Designing a minibinder against the protein-export chaperone SecB

Target, SecB from Gammaproteobacteria: MRLTLHSTKVLNLSLKQHGVPEEVGNADVWIPESLPSDEKVESKFALNHTAAYAEDSSRAFAIIFDFSTVLPEQSLELELEYLAEFKTDEDISDEFKQSGFPKVNAPAIAFPYLRAFISNLLLSGGHNPVLLPSINFAARNAERDN

Starting binder, 74 residues: NREADEIRRSVRLAARLLALRLRERAARGERRGRGRRRMVLEPPNGQTLPVDFDFTYYVDENGLFNVDIEPTIQ

Computed backbone of the complex, before any changes:
């Protein structure tokens, strides 16, 4: 079985900057304090995905990522729904749907594109880019199996 | 609960994919439509979710895309 990443597409995107107050009378520009250089602030993210199979497609399927993060150093909140469409060189069976191909291989193939998109989005939006850490999708899949 | 959240998330994501496909159809000139689309979803917990999506869509007089999608988990 061969998987080909056919395309990627943003389905939904929300980028919000918090903590810049509006001018109200004696208004101040709110800029979050920079953290001390010797202090680490944990940035948290949630990444989930779903495989989707349309009844009229025998050799294509989708991995849809649901990503969210809060970047406190930048006062940013980012939510992203990211589509990765795959083609297969054989018909998709029920056995395939339960295999590591959609559960491990496909998300692992698509993740570098998602990671790069996030960094480029932040950079292009005038913010400091971030790179998500490497993710072991095989390990994540094993943990979710009951 | 975590399982219910994963089901709701998967259904939401699939609905957004369907909305994208319907918007593409509208952009090609089918400016309104209704129907039902079945998808099989595989959330990360390994549950198989056959879902029927009943939909309607139209492009209004201002050119804005409007869509309503109602999922039914089978």

The site consists mainly of SecB strands. The binder's first helix lies across target Ile64 and Leu83, a hydrophobic patch bordered by acidic Asp66, Glu81 and Glu85. The binder's first strand pairs with the target backbone at Ala51 and Tyr53.

All structures and binding changes here are computed, not measured. Each round mutates the running best binder and is judged against it, and only improvements carry forward.

1. Does Glu6 to Asp hurt or help binding? Prediction: it hurts. In the first helix, Glu6 forms a salt bridge with target Arg144. Asp keeps the charge but is one carbon shorter, so it may fall short, though the variant cannot be placed reliably enough to tell.

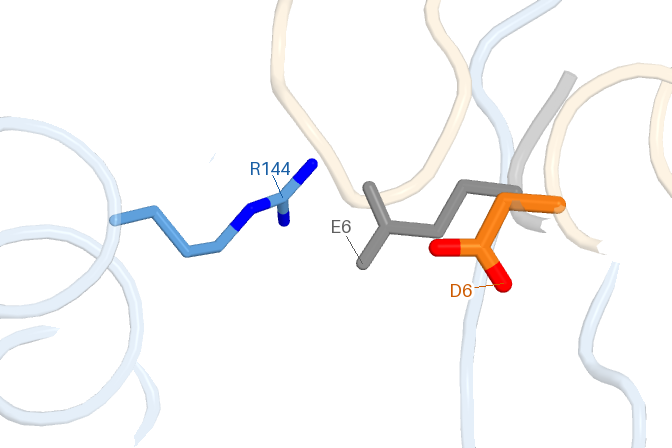
Glu6 to Asp beside target Arg144, with the old side chain gray, the new one orange and target residues blue. Here and below, any dashes link polar atoms that lie close in one sampled model; only those that persist from model to model count as bonds in the text.

2. With Arg16 to Gln and Arg38 to Glu, does the binder still hold on as well? Prediction: no, far less well. Helix residue Arg16 lies against target Leu11 and Asn12 and pairs with Glu81, while strand residue Arg38 touches target Glu55. No dependable binding arrangement emerges. Both mutations remove positive charge near acids, so either could be responsible.

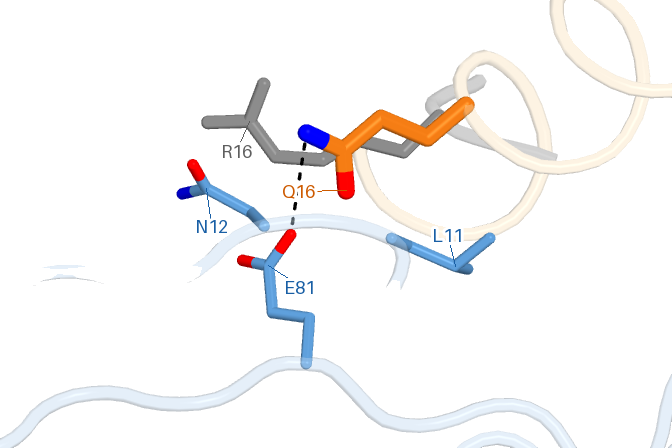
Arg16 to Gln, with target Leu11, Asn12 and Glu81.

3. If you tried Leu17 to Tyr with Gly46 to Asn, what would you anticipate? Prediction: a decline. Leu17 touches target Ile64 and Leu83; Tyr meets Ala62 and Leu83 and hydrogen-bonds to Glu85. Asn46, in the second strand, gains a hydrogen bond to target Lys103. However, binder Arg12 and Leu13 lose contact with target Asp66, which may outweigh the gains.

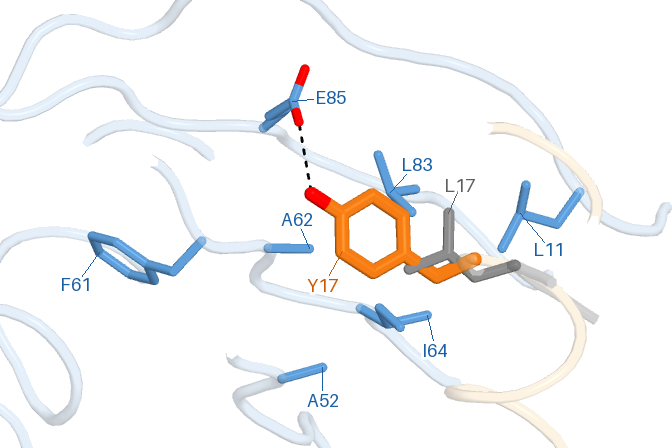
Leu17 to Tyr, with target residues including Ala62, Ile64, Leu83 and Glu85.

4. Put plainly, does Ser10 to Asn help or harm binding? Prediction: it harms it greatly. Ser10, on the helix, nestles against target Thr50 and hydrogen-bonds to it. The variant's placement is uncertain, perhaps because the larger amide does not fit where a small hydroxyl does.

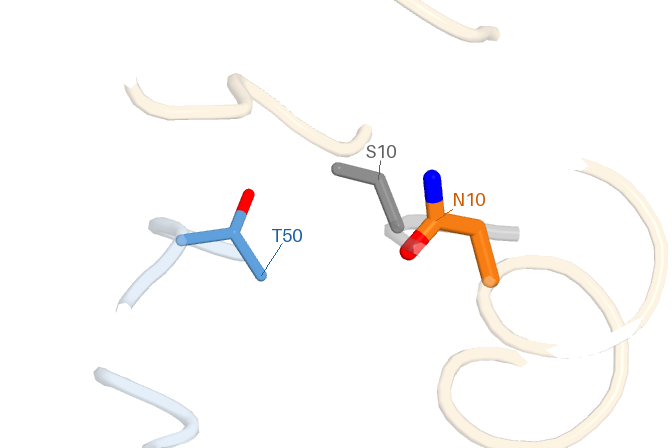
Ser10 to Asn, with target Thr50.

5. If Arg21 to Val were the only difference, would binding stay the same? Prediction: no, it would fall sharply. Arg21 reaches from the helix to form a salt bridge with target Glu85. Short, uncharged Val cannot do this, which may be why no convincing complex forms.

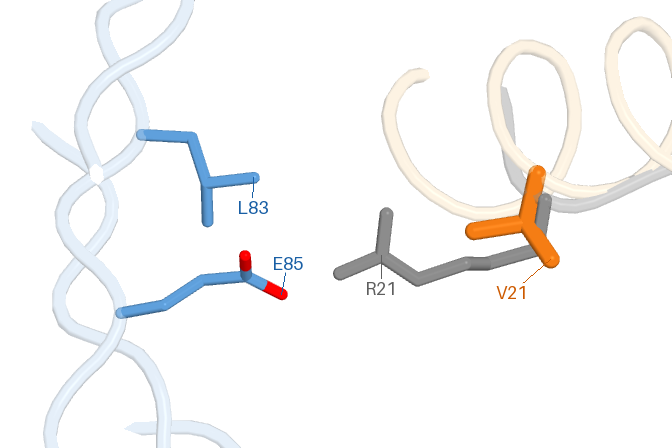
Arg21 to Val, overlaid on the earlier pose, with target Leu83 and Glu85.

6. Does Leu13 to Ile hurt or help binding? Prediction: it hurts badly. Leu13 sits mid-helix against target Ile64, Asp66 and Glu81, and the variant has no reliable fit. Ile is equally large but branches nearer the backbone, so shape seems to matter here.

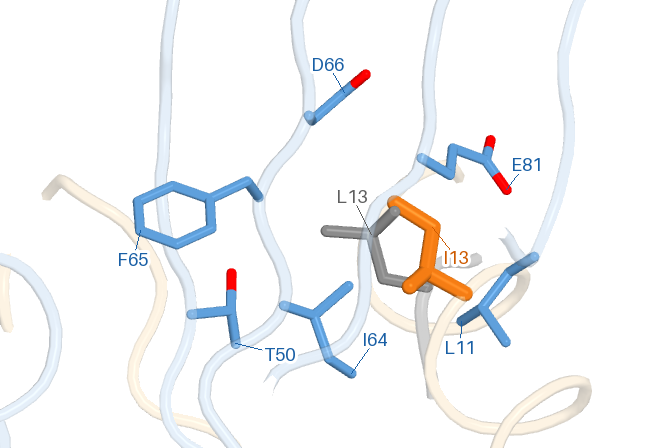
Leu13 to Ile, with target residues including Ile64, Asp66 and Glu81.

7. Does the Leu20 to Ser variant still hold on as well? Prediction: yes, and even better. Leu20 rests against target Lys9 and Leu11, whereas Ser hydrogen-bonds to Lys9. A small polar group may suit this charged neighbour of the helix better. Ser20 is kept.

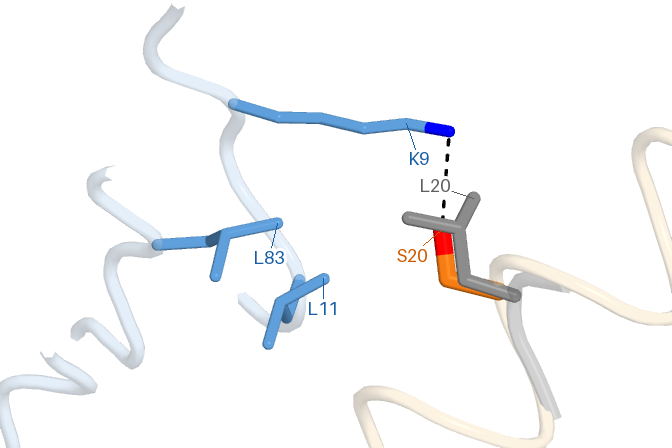
Leu20 to Ser, with target Lys9, Leu11 and Leu83.

8. What would you anticipate from Leu13 to His with Glu24 to Lys? Prediction: a steep decline. Leu13 now also touches target Thr50, and helix residue Glu24 forms a salt bridge with target Lys9. The variant cannot be positioned with confidence. Polar His may fit poorly, Lys may repel target Lys9, or both.

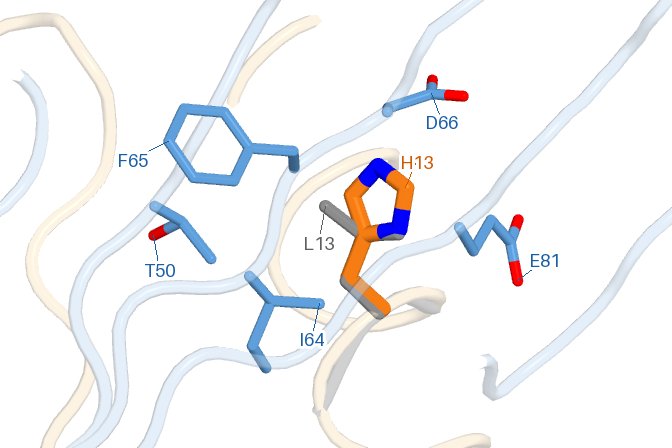
Leu13 to His, overlaid on the earlier pose, near target Thr50, Ile64, Asp66 and Glu81.

9. Do Leu13 to Arg and Glu30 to Pro together help or harm binding? Prediction: they harm it greatly. No trustworthy complex emerges. Despite the acids nearby, Arg may be a poor replacement for Leu against target Ile64. Glu30 has no stable target contact, but Pro could distort its loop.

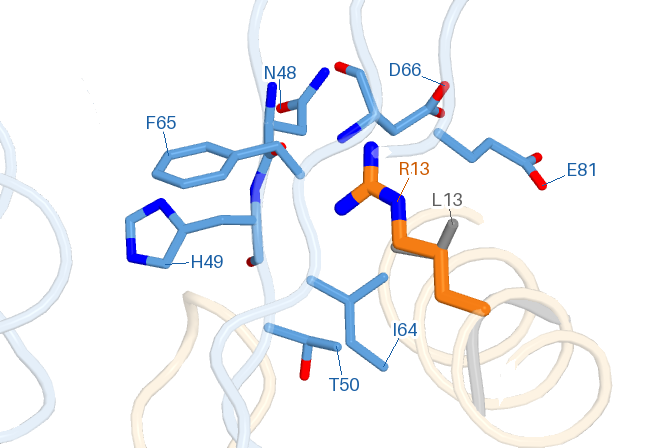
Leu13 to Arg, overlaid on the earlier pose, near target Thr50, Ile64, Asp66 and Glu81.

10. If Arg38 to Gln were the only difference, would binding stay the same? Prediction: yes, about the same. Both residues touch target Glu55 and bond to it backbone to backbone, which needs no particular side chain. This hints that Arg16 matters more in round 2, although Glu38 could bring its own repulsion. Arg38 stays.

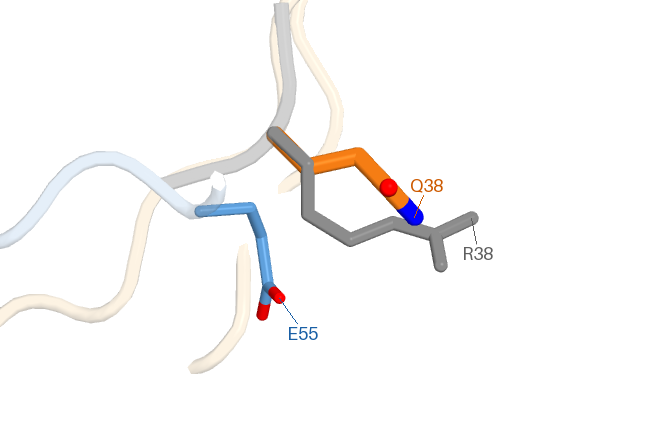
Arg38 to Gln, with target Glu55.

11. Do Glu24 to Met and Asn45 to Gln hurt or help binding? Prediction: they hurt badly. Met gives up the salt bridge to target Lys9, and loop residue Gln45 only grazes target Arg144, where Asn rests against it. The lost charge pair is a plausible cause, but the two effects cannot be separated.

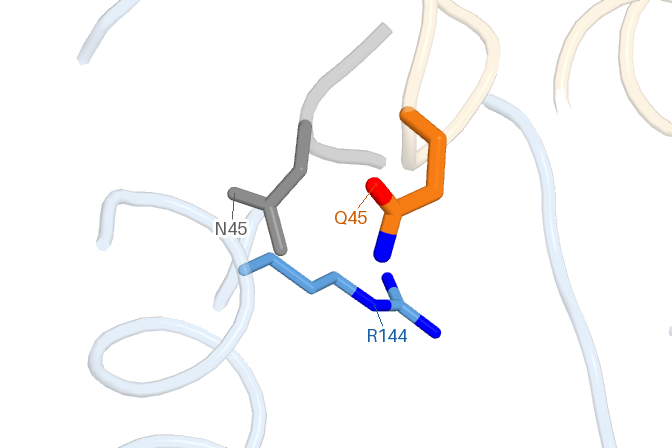
Asn45 to Gln, the old binder overlaid on the new pose, with target Arg144.

12. With Arg37 to Leu and Asn66 to His, does the binder still hold on as well? Prediction: yes, and even better. Position 37, in the first strand, trades a salt bridge with target Asp56 for packing against it. Binder Arg21 switches from target Glu85 to Asp56, perhaps compensating, and binder Met39 meets target Ala54. Binder position 66 makes no lasting contact either way, though it could contribute indirectly. Both mutations are kept.

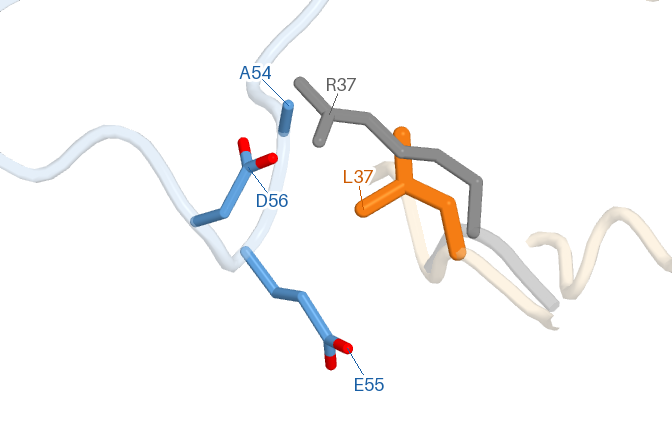
Arg37 to Leu, with target Ala54, Glu55 and Asp56.

13. If you tried Glu6 to Phe with Met39 to Trp, what would you expect? Prediction: a large decline. Glu6 by now has no steady partner, and Phe only brushes target Asn48. Trp39 keeps target Ala54 and adds Ala52, but binder Arg9 and Arg12 lose contacts with target Asp66. Either bulky ring might displace the helix.

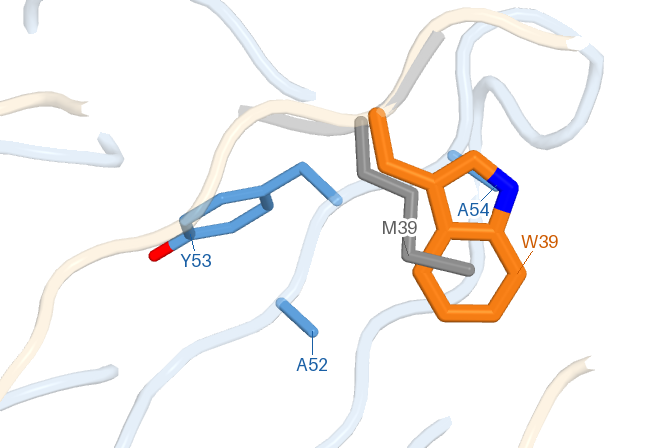
Met39 to Trp, with target Ala52, Tyr53 and Ala54.

14. Put plainly, does Leu17 to Tyr alone help or harm binding? Prediction: it helps. Tyr retains target Ile64 and Leu83 and adds Ala52, Ala62 and Glu85, apparently covering the patch more fully. The contrast with round 3 could reflect the absence of Asn46 or the mutations adopted since. Tyr17 is kept.

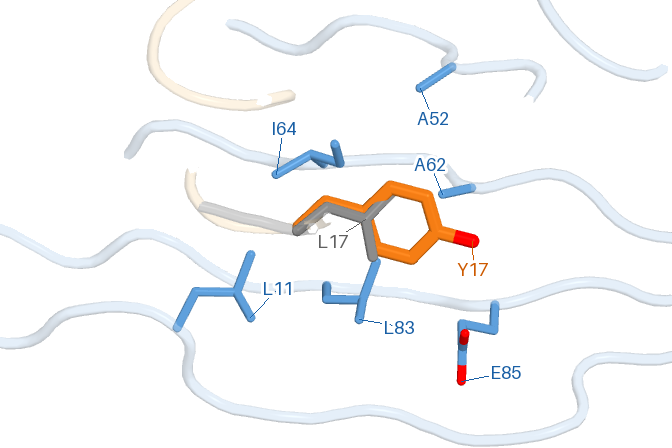
Leu17 to Tyr, near target Ala52, Ala62, Ile64, Leu83 and Glu85.

15. If Arg38 to Asn were the only difference, would binding stay the same? Prediction: yes, essentially. Asn preserves the packing and backbone pairing with target Glu55 and adds another hydrogen bond there, while other contacts come and go. Again the backbone seems to do the work, and Arg38 stays.

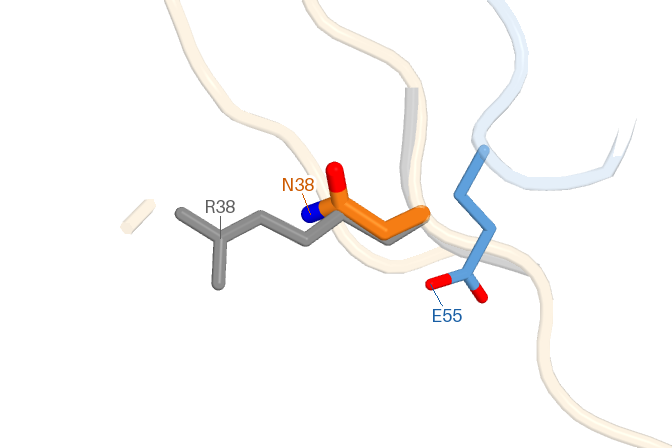
Arg38 to Asn, with target Glu55.

16. Does Leu37 to Ala hurt or help binding? Prediction: it hurts. Leu37 lies against target Glu55 and Asp56, while Ala keeps no consistent contact. A lone methyl group is probably too short to reach this target loop.

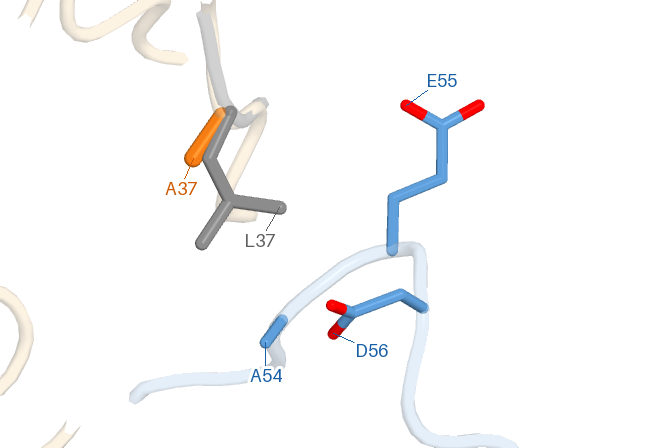
Leu37 to Ala, with target Ala54, Glu55 and Asp56.

17. Does the Pro43 to Leu variant still hold on as well? Prediction: yes, and even better. At the end of the first strand, Pro43 only skims target His49 and Thr50. Leu43 makes a backbone hydrogen bond to target Arg144, and binder Glu42 gains a salt bridge with target Lys103, although some helix contacts are lost. Removing the rigid ring may let the strand settle. Leu43 is kept.

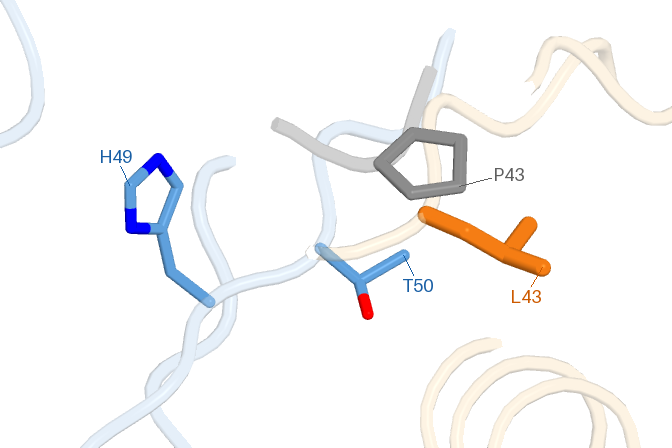
Pro43 to Leu, with target His49 and Thr50.

18. What would you anticipate from Arg21 to Trp? Prediction: a decline. The salt bridge with target Asp56 gives way to a glancing touch, and binder Tyr17 loses target Glu85. As with Val, the missing positive charge is a likely cause.

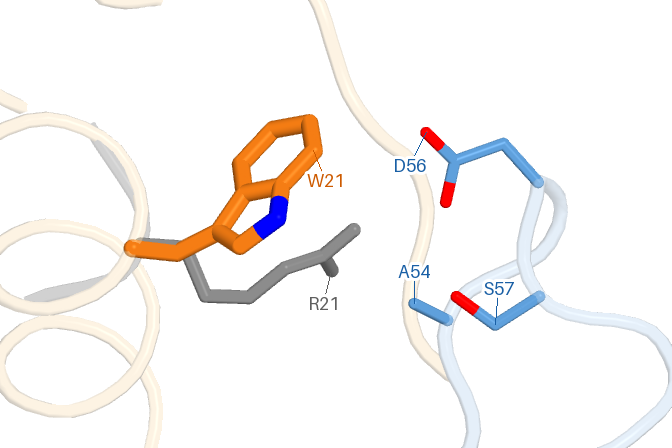
Arg21 to Trp, with target Ala54, Asp56 and Ser57.

The best design comes from round 17 and carries Leu17 to Tyr, Leu20 to Ser, Arg37 to Leu, Pro43 to Leu and Asn66 to His. It is predicted to bind far better than the start, with a confidently modelled interface.

Final binder: NREADEIRRSVRLAARYLASRLRERAARGERRGRGRLRMVLELPNGQTLPVDFDFTYYVDENGLFHVDIEPTIQ

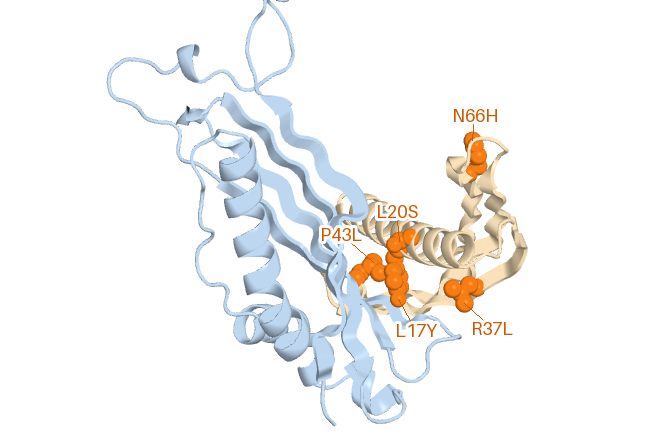
The final complex, with the target pale blue, the binder pale orange and mutated side chains as orange spheres.

What does SecB want from a binder? Along the helix, the predictions favor Leu13 and Tyr17 over the hydrophobic patch, with small hydroxyls at Ser10 and Ser20 for target Thr50 and Lys9. Complementary charges surround them: binder Arg9 meets target Asp66, Arg12 and Arg16 meet target Glu81, Arg21 meets target Asp56, and Glu24 meets target Lys9.

Along the strand, they favor backbone pairing through binder positions 38, 40 and 42, enough side chain at 37 to reach the target loop, and Leu over Pro at 43. Position 38 accepts Arg, Gln or Asn.

The predictions argue against reshaping Leu13, enlarging Ser10 or removing the charge at Arg21. Paired mutations also suggest caution about losing the charges at 16 and 24, or adding large rings at 6 and 39. A new contact is best judged alongside what the rest of the interface gives up.